# Tuning a minibinder against a Streptomyces CbrC family protein

Target, a CbrC family protein from Streptomyces: MSSELPAFRYHPDPLASGSIRESAETCACCNRATGWIYTATFYTAQEVSGRFCPWCIADGSAAERFAGEFMDSYGLDGVGEEILHEVTRRTPGFHAWQDPHWLVHCHDAAAFVGEVGYSELAAHPEALDQLRQDLRIGGWHDAAQLEQFLTHLGEAATAMLFRCTVCGTHLAYADAS

Starting binder: MVEEHRRLLELFDRGDPEASSKLEALFKRHGSEFDFSKMRKGKPGTVILTSKSGEEVEMPALLFAYNIWAYEKAAQ

Predicted starting complex, target first:
């Protein structure tokens, strides 16, 4: 069972991102040792003793049984209830430091690619330009300092890279410790 | 590096007095004195710092975190 993970439209490689890893741990939802476990955050008011396998994420049973979400729904307005439900209840989340949220583009949720540094982000200049502009709009007025900050993604902070599920462009936001 | 920076901020968020003292000393060495007991969230994505004279500065949270990282690197 180690290589046949469910497909996740909005998180296509959860092994590479580290959100899913090999484990002998028994799933708290289905009570089976499936070989794989979700390692990031699950937001709920209920007590949960343990973690979930990818299959109980994909079919929505973990979110339903424990009344929780794998990612905050902030920022997902405008994509409609079906997409919102899929991202927050049937998709593995990812580890964020201080600002977990999901990016949208072309009226759909984007697909989470991974946590990247400057050199990887610069290979997607449209994402780097969009991030720079977002930070300027957000109040980062010193342009030289901003450029220096961007070159230290992977050290001082990290970038969360996404790809639009509709048009294929890349987007990013920065998350600092 | 990033782990150590993150741990300092996490301890501060929990109200650890040693973390607060470290932040105050760090900023003082770099020319700024803040009362971190008054630090709070501002607009989304910002923090509000209060100087020792009582003046408030609102800055992007990412800039605040980057300053801490950069100041720690300068101290090495």
């Amino acid at each position: 069972m180690s290589s046949e993970l469910p497909a996740f439209r909005y998180h296509p490689d959860p092994l590479a991102s580290g959100s899913i890893r090999e484990s002998a741990e028994t799933c708290a939802c289905c009570n089976r040792a499936t070989g794989w476990i979700y390692t990031a955050t699950f937001y709920t008011a209920q007590e949960v003793s343990g973690r979930f396998c990818p299959w109980c994420i994909a079919d929505g049973s973990a979110a339903e049984r424990f009344a929780g979400e794998f990612m905050d729904s902030y920022g997902l307005d405008g994509v409609g209830e079906e997409i919102l439900h899929e991202v927050t209840r049937r998709t593995p989340g990812f580890h964020a430091w201080q600002d977990p949220h999901w990016l949208v583009h072309c009226h759909d949720a984007a697909a989470f690619v991974g946590e990247v540094g400057y050199s990887e982000l610069a290979a997607h200049p449209e994402a780097l330009d969009q991030l720079r502009q977002d930070l300027r709009i957000g109040g980062w007025h010193d342009a030289a300092q901003l450029e220096q900050f961007l070159t230290h993604l992977g050290e001082a902070a990290t970038a969360m890279l996404f790809r639009c599920t509709v048009c294929g462009t890349h987007l990013a936001y920065a998350d600092a410790s | 590096m990033v782990e150590e920076h993150r741990r300092l901020l996490e301890l501060f968020d929990r109200g650890d007095p040693e973390a607060s003292s470290k932040l105050e000393a760090l900023f003082k060495r770099h020319g700024s004195e803040f009362d971190f007991s008054k630090m709070r969230k501002g607009k989304p994505g910002t923090v509000i710092l209060t100087s020792k004279s009582g003046e408030e500065v609102e800055m992007p949270a990412l800039l605040f975190a980057y300053n801490i990282w950069a100041y720690e690197k300068a101290a090495q």

All structures and binding outcomes here are computed predictions, not measurements.

## Helix 3 and the interface's edges

Problem: Binder I68, in helix 3, has no steady contact with the target. Explain what I68R does to binding.

Solution: It enhances predicted binding and becomes the baseline. R68 has no steady contact either, but the pose shifts. Binder F12 now meets target G139, and binder S20 hydrogen-bonds to target Q145. Binder R6 leaves target W97 and S177, and binder P60 leaves G139. The contacts do not explain how the swap causes this shift.

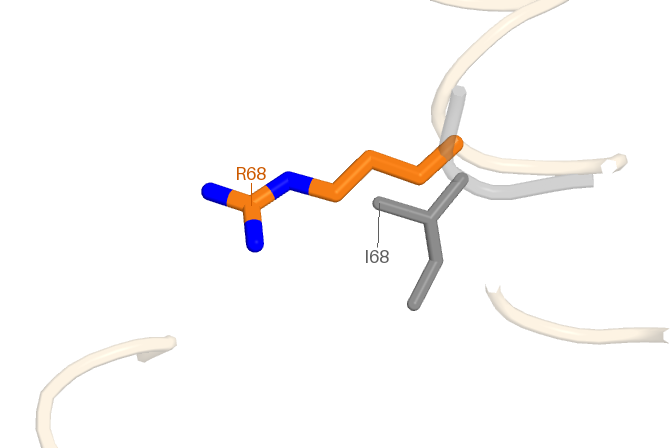
I68R, with the old side chain gray and the new one orange; target residues, blue in close-ups, are too distant to appear here. Each close-up shows one of several predicted models, with close polar atoms joined by dashes; the text follows the consensus of the predictions, so the two can differ.

Problem: Binder P17, in a loop, grazes target H141 and D142. Does P17N reduce affinity?

Solution: No, predicted affinity seems steady, and the baseline stays. Asparagine brushes the same pair just as lightly.

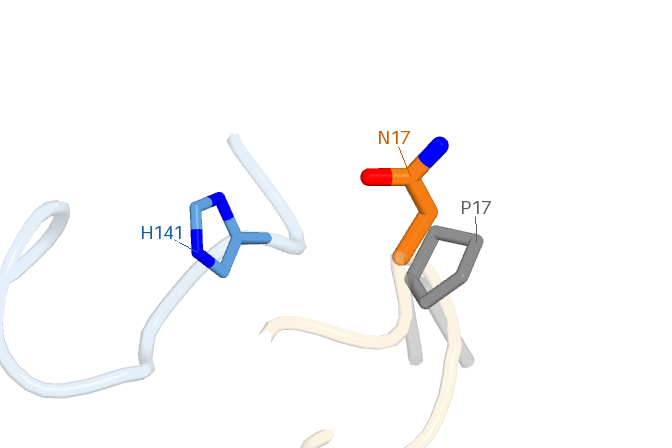
P17N beside target H141.

Problem: Binder K41, in strand 1, forms a salt bridge with target D99. Does K41E impair binding?

Solution: Yes, modelled binding is impaired, so K41 stays. Glutamate puts a negative charge near D99, probably turning attraction into repulsion.

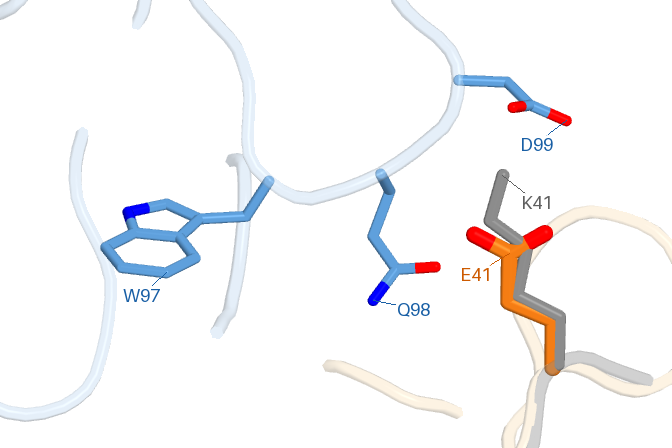
K41E with target W97, Q98 and D99.

Problem: Binder W69, in helix 3, rests against target H152, E155 and A156. With W69H, would the binder hold on more firmly?

Solution: No, it is predicted to hold far less firmly. Histidine keeps tryptophan's hydrogen bond to E155 and the packing against E155 and A156, but loses H152. The smaller, more polar ring probably covers this patch too poorly.

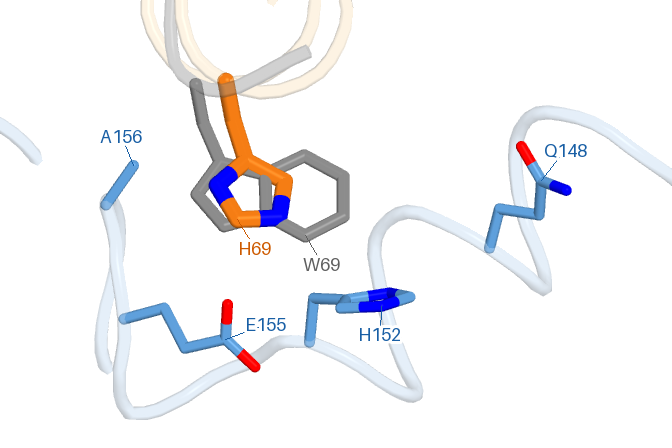
W69H with target H152, E155 and A156.

Problem: Binder A65, also in helix 3, lightly touches target A156 and A176. Does the binder bind better with A65G?

Solution: No, predicted binding is far worse. No reliable pose emerges, so the new contacts are unknown. Glycine may destabilize the helix, and it removes a methyl group that may fit snugly against the target's alanines.

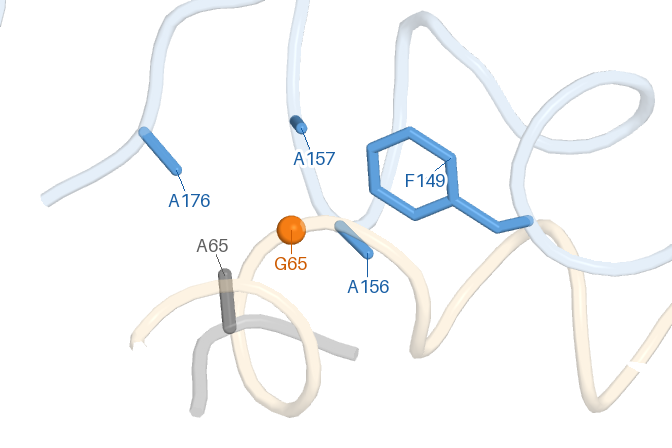
A65G, laid onto the earlier pose, with target F149, A156, A157 and A176.

Problem: Binder P44, in a loop, makes no lasting target contact. Is the P44R variant worse at binding than the baseline?

Solution: No, it is predicted to be better, and the swap is carried forward. R44 forms a salt bridge with target D72 and lies against target Y74 and D99. A long, positive side chain appears to reach an acidic patch that proline cannot.

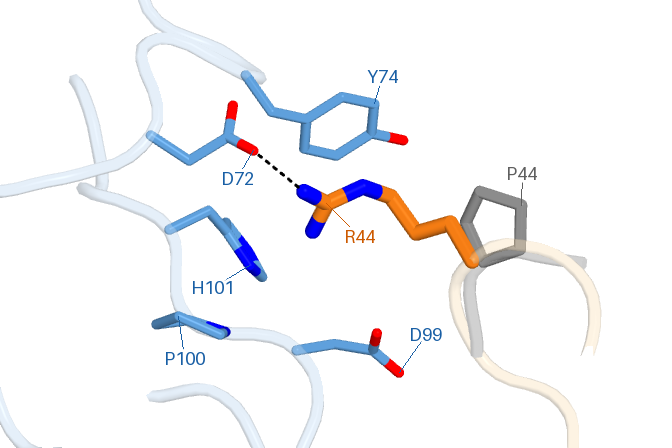
P44R with target D72, Y74 and D99.

## Around target W140 and Q145

Problem: Binder S20, in helix 2, makes backbone and side-chain hydrogen bonds to target Q145. Explain what S20Y does to binding.

Solution: It greatly impairs predicted binding. Tyrosine gives up those bonds and settles against target G139 and W140. Binder P17 gains a backbone hydrogen bond to target H141, but binder F12, S21 and L63 lose their contacts with target G139, D142 and W140, respectively. The bulky ring seems to displace its neighbors.

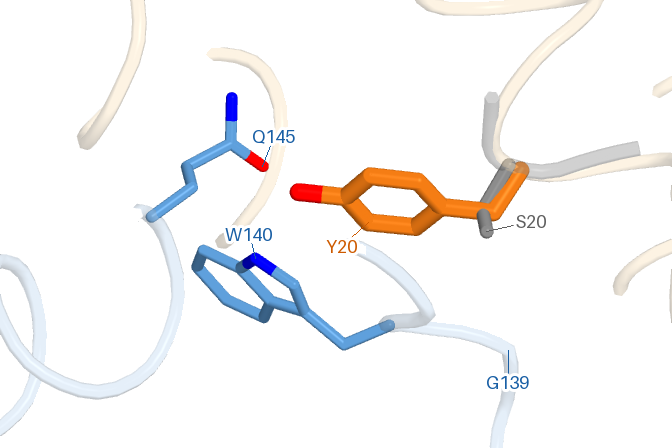
S20Y, with the old binder laid onto the new pose, near target G139, W140 and Q145.

Problem: In binder helix 3, A61 skims target Q98 and A176, while Y66 lies against target W140, Q145, Q148 and F149. Does A61V+Y66E reduce affinity?

Solution: Yes, predicted affinity seems to fall sharply, and no dependable pose is found. Glutamate may suit the partly aromatic surface poorly, or valine may crowd the interface. Neither swap is tested alone, so the cause stays open.

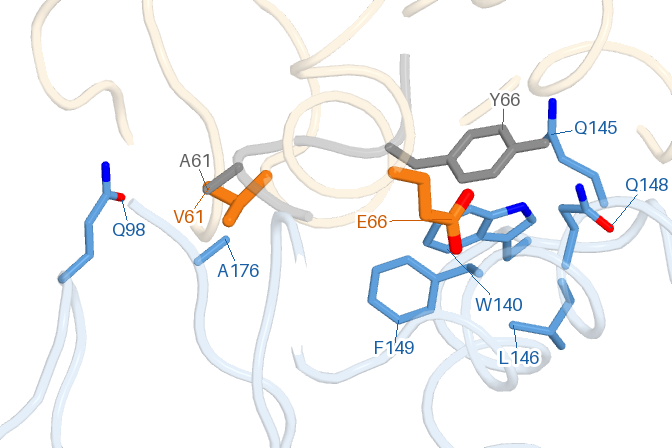
A61V+Y66E, laid onto the earlier pose, with target Q98, W140, F149 and A176.

Problem: Binder S21, in helix 2, hydrogen-bonds to target D142, and binder Y66 covers the patch around target W140 and F149. Does S21R+Y66W impair binding?

Solution: No, it improves computed binding, and both swaps join the baseline. R21 forms a salt bridge with D142 and packs against it and target Q145. W66 keeps tyrosine's partners and adds target H152 and A156, although binder W69 loses its hydrogen bond to target E155. Charge pairing and a broader ring may both help, but their shares cannot be separated.

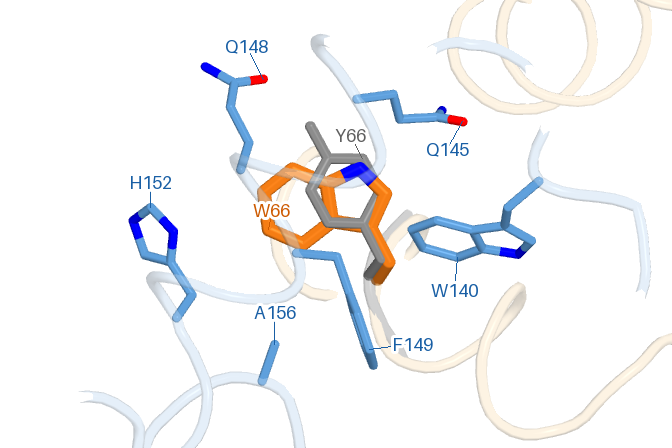
Y66W with target W140, Q145, Q148, F149, H152 and A156.

Problem: Binder P17 still only brushes target H141 and D142. With P17F, would the binder hold on more firmly?

Solution: No, it is expected to hold about as firmly as before, so proline stays. Phenylalanine leans on H141, but this contact apparently adds little.

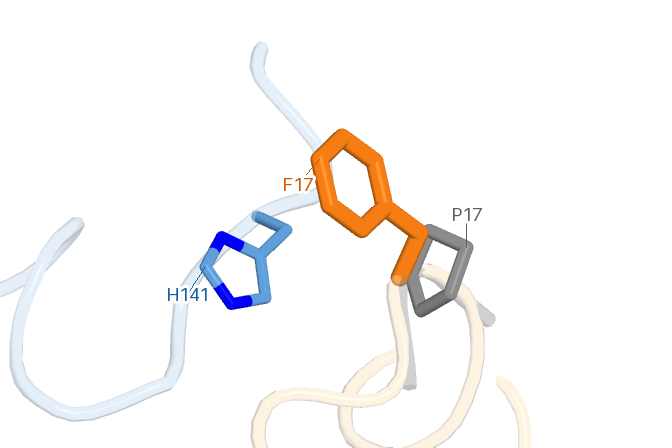
P17F beside target H141.

Problem: Binder S20 retains its hydrogen bonds to target Q145. Does the binder bind better with S20A?

Solution: No, modelled binding is worse. Alanine keeps the backbone bond but loses the side-chain one. Together with S20Y, this suggests that the position needs both small size and a well-placed hydroxyl.

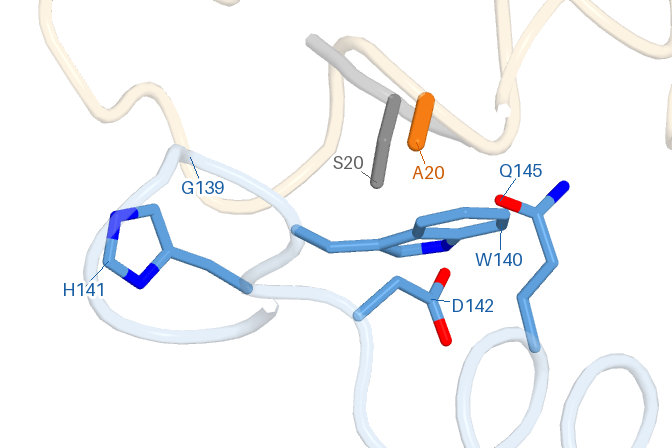
S20A with target W140, D142 and Q145.

## The binder's loops and the patch at target H152

Problem: Binder F36, in a loop, has no persistent target contact. Is the F36Y variant worse at binding than the baseline?

Solution: No, it is predicted to be equivalent, and is not kept. Y36 also makes no steady contact, which probably explains why. Binder R21 stops packing against target Q145, at no evident cost.

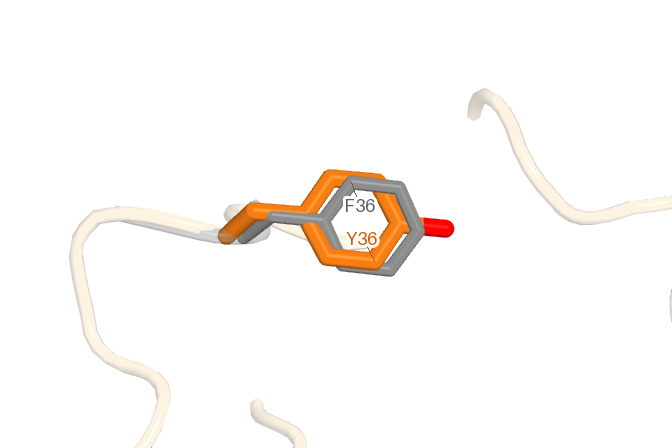
F36Y, with no target residue near enough to draw.

Problem: Binder W69 sits against target H152, E155 and A156. Explain what W69Y does to binding.

Solution: It leaves predicted binding about unchanged, so W69 stays. Tyrosine keeps all these partners and hydrogen-bonds to E155. Histidine makes that bond too, yet fares badly in an earlier baseline, so a ring that reaches H152 seems to matter more.

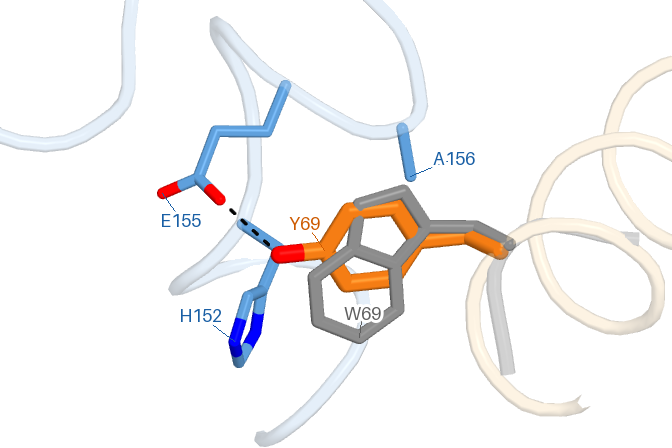
W69Y with target H152, E155 and A156.

Problem: Binder G45, in a loop, makes a backbone hydrogen bond to target D99. Does G45V reduce affinity?

Solution: Yes, computed affinity seems to decrease. Valine touches target Q98, but the bond to D99 disappears. Glycine probably allows a backbone shape or close approach that branched valine cannot.

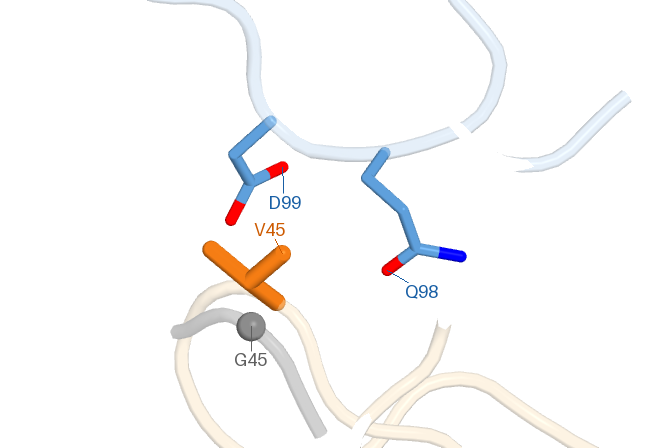
G45V with target Q98 and D99.

Problem: Binder R21 forms a salt bridge with target D142 and touches target Q145. Binder R44 pairs with target D72, lies against target Y74 and D99, and hydrogen-bonds to the D99 backbone. Does R21Y+R44E impair binding?

Solution: Yes, predicted binding is impaired, and the baseline stands. Y21 only grazes D142 and Q145, and E44 scarcely reaches Y74. Losing the salt bridges is the likely reason, though neither swap can be singled out.

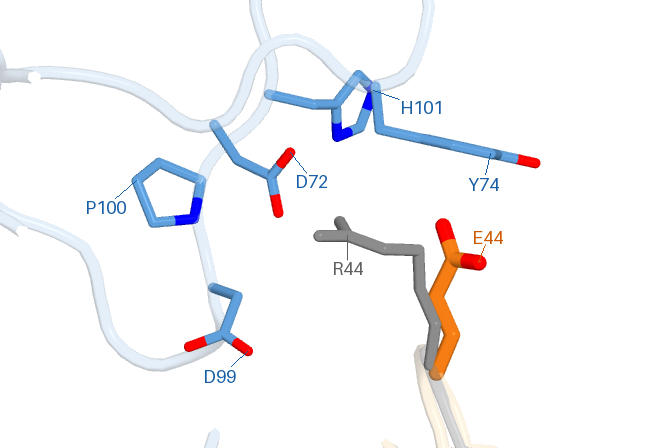
R44E with target D72, Y74 and D99.

## The interface as a whole

The best design carries S21R+P44R+Y66W+I68R. It has a confidently modelled interface and is predicted to bind far better than the start.

Final sequence: MVEEHRRLLELFDRGDPEASRKLEALFKRHGSEFDFSKMRKGKRGTVILTSKSGEEVEMPALLFAWNRWAYEKAAQ

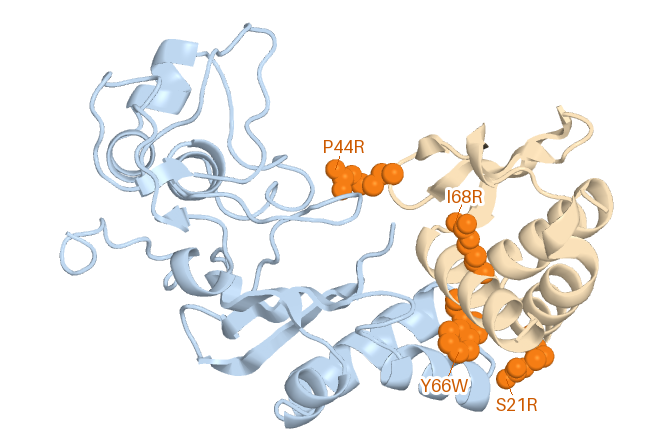
The final complex, with the target pale blue, the binder pale orange and side chains that differ from the start as orange spheres.

The predictions favor large aromatic residues on binder helix 3. W66 spans the target surface from W140 and F149 to H152 and A156, and position 69 accepts tryptophan or tyrosine. Binder F12, L62 and L63 add nonpolar packing, though they are untested. R68 is favored without any steady contact of its own.

Around this core, they favor positive side chains facing the target's aspartates: binder K41 at D99, R44 at D72 and, less certainly, R21 at D142. Small residues preserve hydrogen bonds, binder S20 to target Q145 and binder G45 to target D99. Binder positions 17 and 36 tolerate the swaps tried.

The predictions disfavor negative charge near target D99, histidine at binder position 69, glycine at 65, valine at 45, and either added bulk or a missing hydroxyl at 20.